# Mutations in a minibinder against chloroplast ATP synthase subunit delta

The target is ATP synthase subunit delta, chloroplastic.

Target sequence: MLVVKIAVPYAEALLELANANSSLKETTNDINIVSQFLANSSDLKKFLGNPLITRDAKKGVLKDVLGEQIGEKTLTFLMLLVDRGRIAYLDGIAYKFLELSYKEESIEIAKVTSSVQLSAQQQKTIAEKLKKITGAKQIKLALKVDPQLIGGFTIEIGSKLIDTSIRGQLKQISTLLGAV

Starting binder sequence: MEKYKKKLEEIAEKIENAKTKEEKEKAFKEAEKEVDKLLEELMNDKSLSKKEKKKVGENEAEELEKLVREKNGDYYAAVLDKKALLAMLYMGEA

Backbone model:
């Protein structure tokens, strides 16, 4: 899905509101419903994106289609998008919000095999850098020591494997993990 | 109501008067902070009812978004506009 840059501030605003209200799960469910309606109805998508259609008409359709399916706070957000002239980007806003929400809720398990036992500081550094590169909310390390490793460590996270050669890949991993 | 309009116009003028790329980036960062401050002042203004705060916020956000969009494009206007949208959502809960 192509996400236009203009959608990002509005998706971030919805995420902030959901977190402030401790309602991220409920808001995520509501936005999944919205996304499904948009994906299943090209007519709804074209209707909302048509600049010749009045704000009141767009609000009426949104209430009729979604009013019983999503929470009042999510519906109010959609109504404000209409009033602010941004409802045409709703599919992009929904997509970006879901991306941000899933990253917020994700817990990733990283299997770290090292030639020697990692210190507590090394474990903390690895977890923090993996959070940045994966976007995961929490990283849990499953540690294993294998003295037969040749100079370094391996990290398995999800379907990805980070396998270090001695100094060169440690620098590459540190650069990639620390890129800001 | 007139003080919020005047402050909004000052924010828009400051963005408009930036001449270099570096000045413009600095002006937008300052505008973000000034919009946050203006919204906080509005939400805490004891001389206005809740309905008056919402109407002022909606009118001034629409004007600021228009002024910024016409000179600077949709993205920067959206960054400032989402702050007002979020404030209106918070006021709707109270």
């Amino acid at each position: 899905m192509l996400v236009v840059k203009i959608a990002v501030p509005y998706a971030e605003a919805l995420l902030e509101l959901a977190n402030a209200n401790s309602s991220l799960k409920e808001t995520t469910n509501d936005i999944n419903i919205v996304s499904q309606f948009l994906a299943n109805s090209s007519d709804l998508k074209k209707f909302l994106g048509n600049p010749l259609i009045t704000r009141d008409a767009k609000k009426g359709v949104l209430k009729d289609v979604l009013g019983e399916q999503i929470g009042e706070k999510t519906l109010t957000f959609l109504m404000l998008l209409v009033d602010r002239g941004r409802i045409a980007y709703l599919d992009g806003i929904a997509y970006k919000f879901l991306e941000l929400s899933y990253k917020e809720e994700s817990i990733e398990i990283a299997k770290v095999t090292s030639s020697v036992q990692l210190s507590a500081q090394q474990q903390k550094t690895i977890a923090e850098k993996l959070k940045k590169i994966t976007g995961a909310k929490q990283i849990k390390l499953a540690l294993k020591v294998d003295p037969q490793l040749i100079g370094g460590f391996t990290i398995e996270i999800g379907s990805k494997l980070i396998d270090t050669s001695i100094r060169g890949q440690l620098k590459q991993i540190s650069t990639l993990l620390g890129a800001v | 109501m007139e003080k919020y309009k005047k402050k909004l116009e000052e924010i828009a003028e400051k963005i408009e008067n930036a001449k270099t790329k570096e000045e413009k980036e600095k002006a937008f960062k300052e505008a973000e902070k000034e919009v946050d401050k203006l919204l906080e002042e509005l939400m805490n203004d004891k001389s206005l009812s809740k309905k008056e705060k919402k109407k002022v916020g909606e009118n001034e956000a629409e004007e600021l978004e228009k002024l910024v969009r016409e000179k600077n494009g949709d993205y920067y206007a959206a960054v400032l506009d989402k702050k007002a949208l979020l404030a209106m959502l918070y006021m709707g809960e109270a």

Every structure and effect described here comes from a computer model's prediction and rating of the interface, not from measurement.

## Trial 1: p.Ala78Ile

What happens when Ala78, in the binder's fourth helix, becomes isoleucine?

Predicted affinity falls. Ala78 rests against the target's Ile6 and Tyr10, whereas the isoleucine variant cannot be placed on the target with confidence. Both side chains are nonpolar, so the likely difficulty is size: a space that suits a methyl group may not admit a larger, branched side chain. The starting design remains the parent sequence.

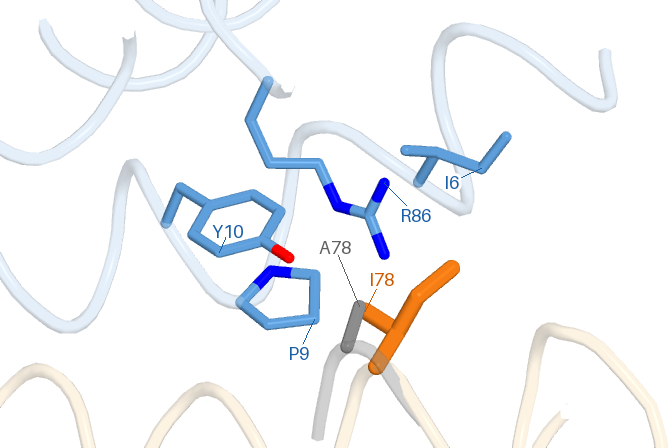
The p.Ala78Ile site, with the old side chain in gray, the new one in orange, and target residues Ile6, Pro9, Tyr10 and Arg86 in blue. Throughout, dashed lines are the polar contacts of just the one model drawn; the text goes by what most predictions agree on, which may be fewer bonds.

## Trial 2: p.Leu85Met

How does the binder fare with methionine in place of Leu85, further along helix 4?

The mutation is predicted to be harmless, with no clear gain. Leu85 lies against the target's Tyr10, Phe77 and Leu80, and methionine keeps these partners while also reaching Leu81. A flexible hydrophobic side chain of similar volume seems to serve this patch about equally well. The parent sequence keeps leucine.

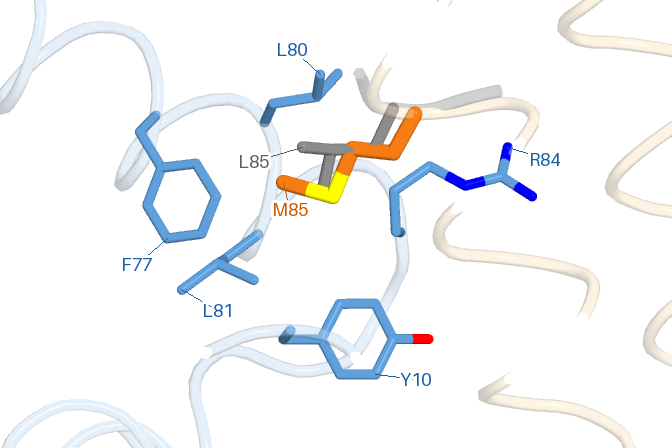
The p.Leu85Met site with target residues Tyr10, Phe77, Leu80, Leu81 and Arg84.

## Trial 3: p.Lys82Asp

What follows from reversing a charge in helix 4, with aspartate replacing the binder's Lys82?

Predicted binding is reduced. Lys82 contacts the target's Pro9, Tyr10 and Ala13, none of them charged, which suggests that its long hydrocarbon stem is the useful part. Aspartate is short, would bring a charge close to that surface, and is less favorable in a helix. The variant has no reliable modelled arrangement to distinguish these explanations, and Lys82 stays.

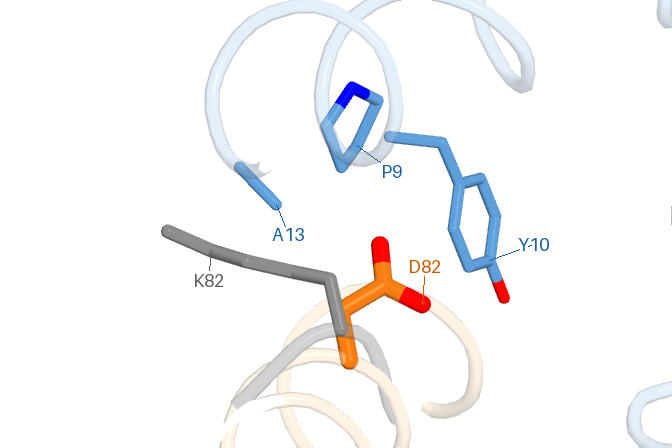
The p.Lys82Asp variant laid onto the parent sequence's pose, with target residues Pro9, Tyr10 and Ala13.

## Trial 4: p.Tyr75Glu

What is the effect of exchanging the binder's Tyr75, early in helix 4, for glutamate?

The variant is expected to be a weaker binder. Tyrosine leans on the target's Lys5 and Pro9, and with glutamate the binder's placement becomes uncertain. Aromatic rings often pack well against proline, and any attraction between glutamate and Lys5 apparently fails to replace that packing. The mutation is not kept.

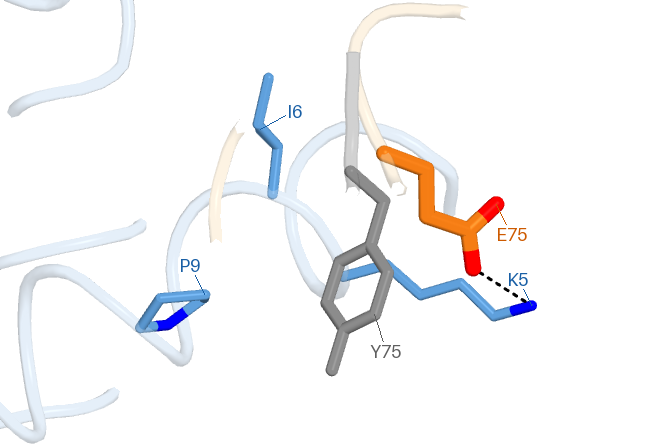
The p.Tyr75Glu site with target residues Lys5, Ile6 and Pro9.

## Trial 5: p.Ala78Val

How does valine, one carbon smaller than isoleucine, do in place of the binder's Ala78?

It is predicted to be harmful. Alanine's fit against the target's Ile6 and Tyr10 again gives way to a complex that cannot be modelled confidently. Even a modest increase in bulk may be too much here, and valine shares with isoleucine a branch near the backbone that helices disfavor. Alanine is retained.

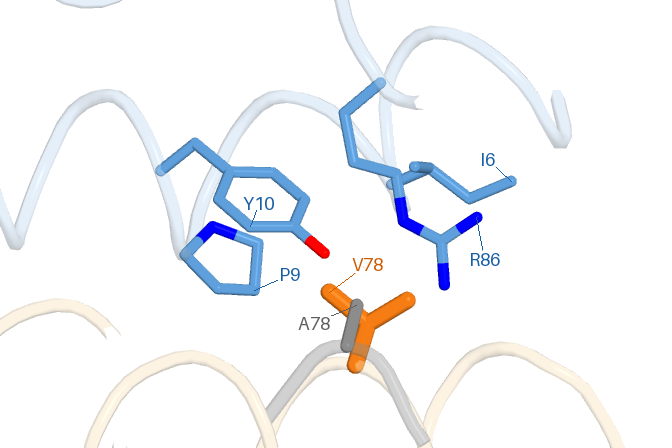
The p.Ala78Val site with target residues Ile6, Pro9, Tyr10 and Arg86.

## Trial 6: p.Ala78Arg

What does a long, flexible arginine do in place of the binder's Ala78?

The result is a predicted loss, and no dependable contacts replace those of alanine with the target's Ile6 and Tyr10. Arginine suits helices well, so branching near the backbone cannot explain all three substitutions. Its charge may be unwelcome near the target's Arg86, but the simplest shared explanation is lack of room. The parent sequence is unchanged.

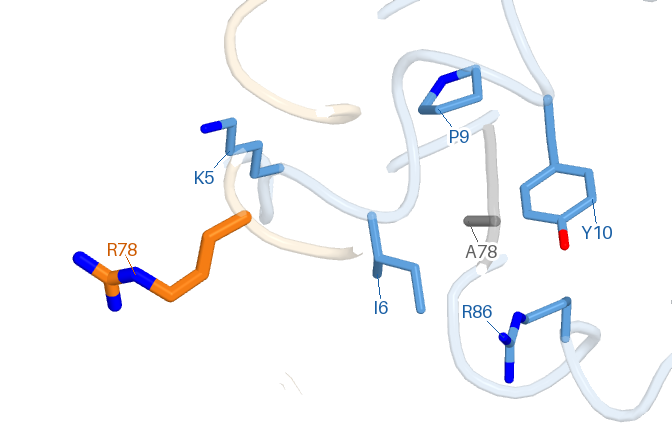
The p.Ala78Arg variant laid onto the parent sequence's pose, with target residues Lys5, Ile6, Pro9, Tyr10 and Arg86.

## Trial 7: p.Met88Val

What happens when Met88, in the binder's helix 4, is shortened to valine?

Predicted affinity falls. Met88 only grazes the target's Leu80 and Arg84, yet the valine variant has no trustworthy position on the target. Such light contacts do not explain the loss, though valine's poorer fit to a helix might contribute. Methionine stays.

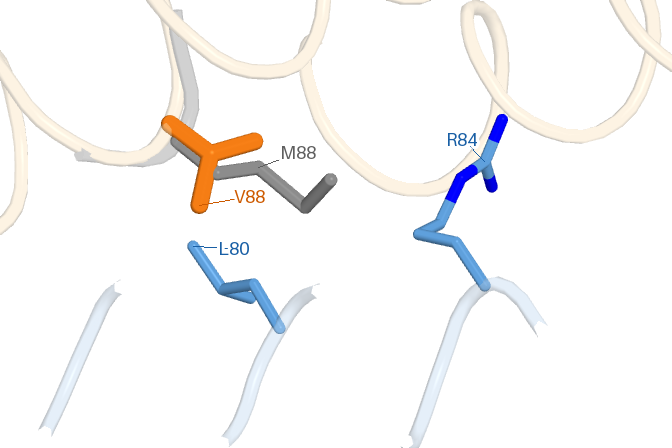
The p.Met88Val site with target residues Leu80 and Arg84.

## Trial 8: p.Ala77Trp

How does the binder respond to tryptophan in place of Ala77 in helix 4?

Predicted binding is reduced. Ala77 makes only glancing contact with the target's Arg86. Tryptophan can in principle stack against arginine, but the model finds no convincing complex for this variant. The large ring may crowd the edge of the interface, and the mutation is set aside.

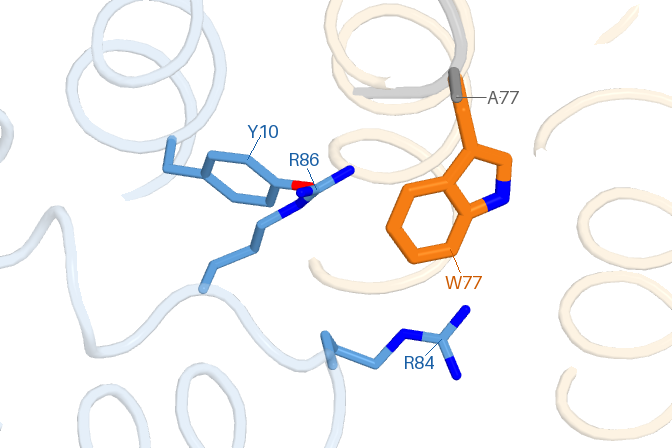
The p.Ala77Trp site with target residues Tyr10, Arg84 and Arg86.

## Trial 9: p.Leu89Phe

What comes of replacing the binder's Leu89, late in helix 4, with phenylalanine?

Predicted affinity rises sharply. Leucine sits among the target's Leu17, Thr76, Phe77 and Leu80. Phenylalanine keeps Leu17, Thr76 and Leu80, and exchanges the contact with Phe77 for one with Lys73. Its broad, flat ring probably fills this largely nonpolar space between target helices more fully, and may rest on the hydrocarbon part of the lysine. The parent sequence now includes p.Leu89Phe.

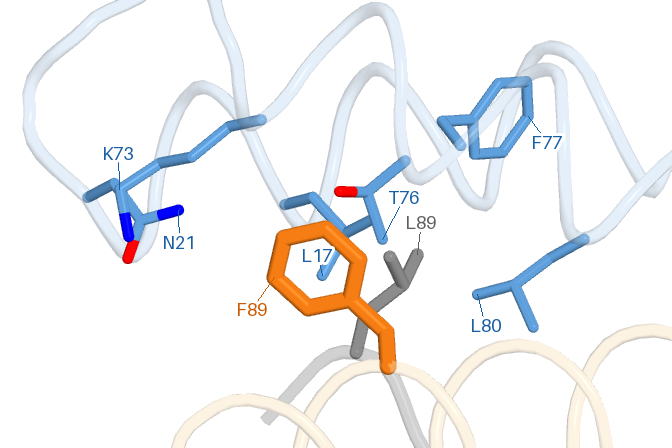
The p.Leu89Phe site with target residues Leu17, Asn21, Lys73, Thr76, Phe77 and Leu80.

## Trial 10: p.Ala61Phe

What is the effect of phenylalanine in place of Ala61, in the binder's third helix?

The mutation is predicted to be helpful. Both alanine in the parent sequence and the new phenylalanine merely brush the target's Arg84, so direct contact does not account for the gain. About one turn away, however, the binder's Gly57 gains a backbone hydrogen bond to Arg84. The ring may act indirectly, by adjusting how helix 3 meets that arginine. It is carried forward alongside p.Leu89Phe.

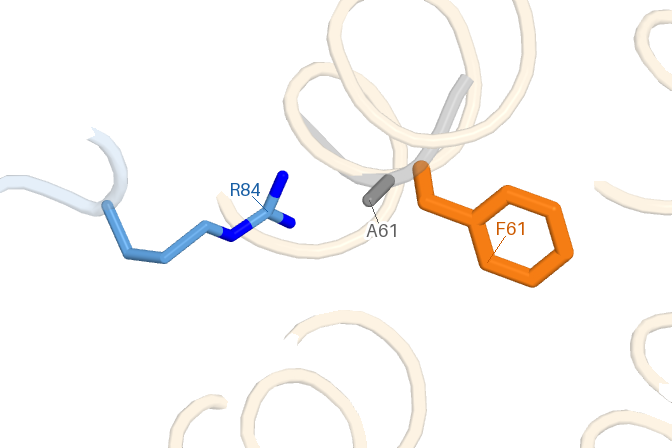
The p.Ala61Phe site with target residue Arg84.

## Trial 11: p.Leu85Trp

How does the binder fare when Leu85 in helix 4 becomes tryptophan?

There is a large predicted loss. In the current parent sequence, Leu85 is surrounded by the target's Tyr10, Phe77, Leu80, Leu81 and Arg84, and with tryptophan the binder can no longer be positioned reliably. Since methionine is tolerated in trial 2, this pocket appears to accept medium-sized hydrophobic side chains while lacking space for a rigid double ring. Leucine stays.

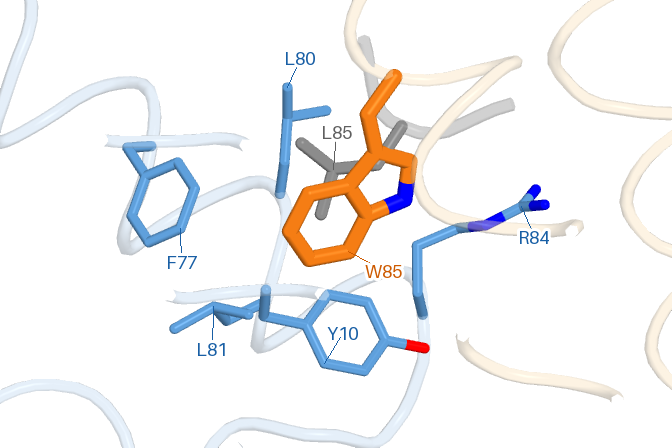
The p.Leu85Trp site with target residues Tyr10, Phe77, Leu80, Leu81 and Arg84.

## Trial 12: p.Glu93Leu

What happens when Glu93, in the binder's C-terminal loop, is changed to leucine?

The variant is expected to be a stronger binder. Glutamate's salt bridge with the target's Lys73 disappears, and leucine only skims Leu80, but the binder's neighboring Ala94 now settles against Leu80. Exposed salt bridges often contribute little because water competes for both charges, so the tail may gain more from nonpolar packing than it gives up. The mutation joins the parent sequence.

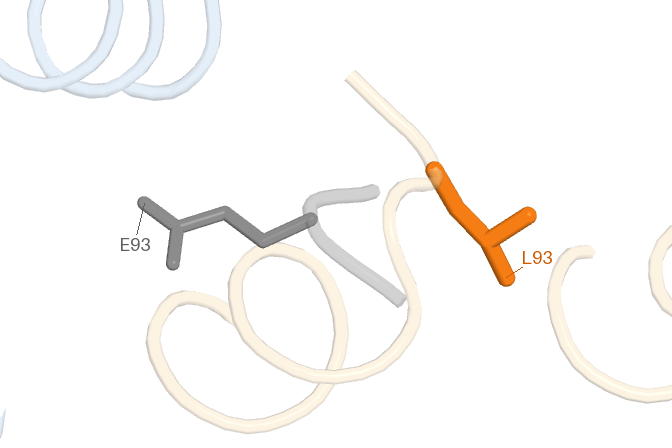
The p.Glu93Leu site, with the previous binder laid onto the new pose and no target residue near enough to be drawn.

## Trial 13: p.Glu58Asp

What follows from trimming the binder's Glu58, in helix 3, to aspartate?

Predicted binding is essentially unchanged. Glutamate scarcely reaches the target's Arg84, while aspartate forms a salt bridge with it. In the parent sequence that arginine already pairs with the binder's Glu65 and Asp81, so another acidic partner may add little. Glu58 is retained.

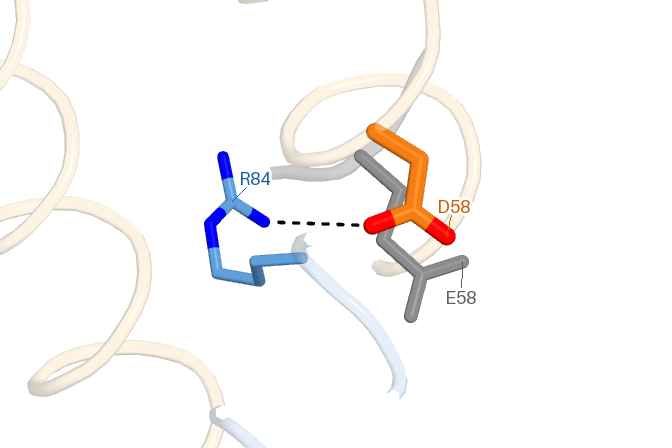
The p.Glu58Asp site with target residue Arg84.

## Trial 14: p.Tyr75Asp

How does aspartate do in place of Tyr75 in the binder's helix 4?

It is predicted to be harmful. Tyrosine now covers the target's Lys5, Ile6 and Pro9, whereas aspartate contacts only Lys5. As with glutamate in trial 4, an acidic group seems a poor substitute for a ring that spans nonpolar surface, even with a lysine nearby. The parent sequence keeps tyrosine.

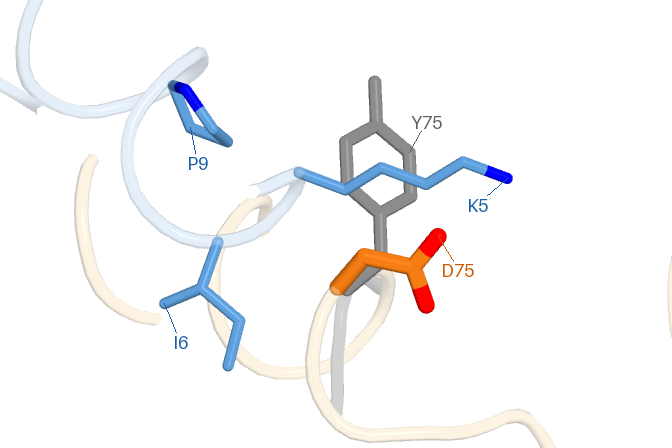
The p.Tyr75Asp site with target residues Lys5, Ile6 and Pro9.

## Trial 15: p.Leu86Tyr

What is the effect of tyrosine in place of the binder's Leu86 in helix 4?

Predicted affinity falls steeply. Leucine fits against the target's Ala13 and Leu17. Tyrosine keeps Leu17 but loses Ala13 and meets Glu16 instead. The longer side chain probably cannot tuck in beside the alanine, and so trades close hydrophobic packing for contact with a charged residue. The mutation is not kept.

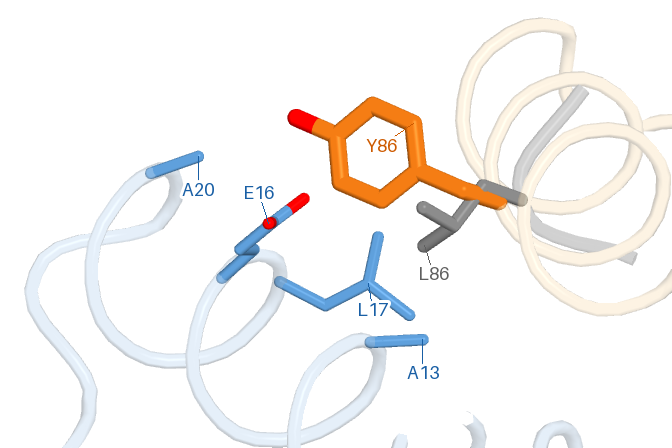
The p.Leu86Tyr site with target residues Ala13, Glu16, Leu17 and Ala20.

## The design with p.Ala61Phe, p.Leu89Phe and p.Glu93Leu

The best design overall carries these three mutations. Its interface is modelled with confidence, and it is expected to be a much stronger binder than the starting design.

Final binder sequence: MEKYKKKLEEIAEKIENAKTKEEKEKAFKEAEKEVDKLLEELMNDKSLSKKEKKKVGENEFEELEKLVREKNGDYYAAVLDKKALLAMFYMGLA

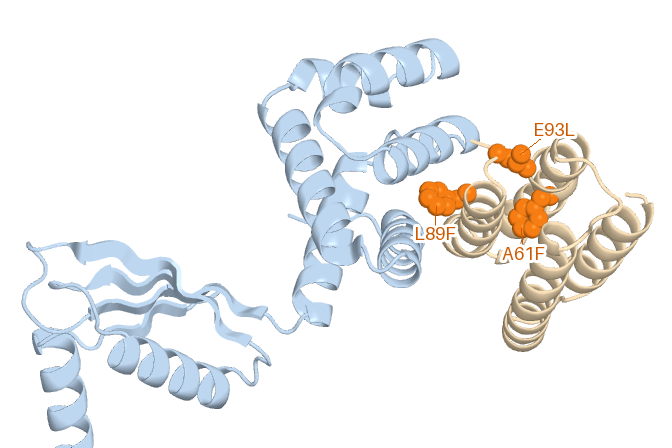
The whole final complex, with the target in pale blue, the binder in pale orange, and side chains that differ from the start as orange spheres.

## What this target wants from a binder

The predictions favor a helix laid along the target's mostly nonpolar surface of Ile6, Pro9, Tyr10, Ala13, Leu17, Phe77 and Leu80, with each side chain sized to its place. On the binder, that means an aromatic ring at position 75, a small alanine at 78, the long stem of lysine at 82, leucine or methionine at 85, and leucine at 86. Phenylalanine at 89 gives the largest single predicted gain.

Beside this core, the favored design engages the target's Arg84 through the binder's Glu65, Asp81 and Gly57 backbone. The binder's Asp81 also hydrogen-bonds to the target's Tyr10, and its Asp74 pairs with the target's Arg86. Phenylalanine at binder position 61 and leucine at 93 are preferred too, apparently through contacts made by nearby residues.

The predictions disfavor larger side chains at binder position 78, tryptophan at 77 or 85, tyrosine at 86, valine at 88, and acidic residues at 75 or 82. Salt bridges alone are a poor guide here, since adding one at position 58 leaves predicted binding about the same, while the mutation that removes one at 93 improves it.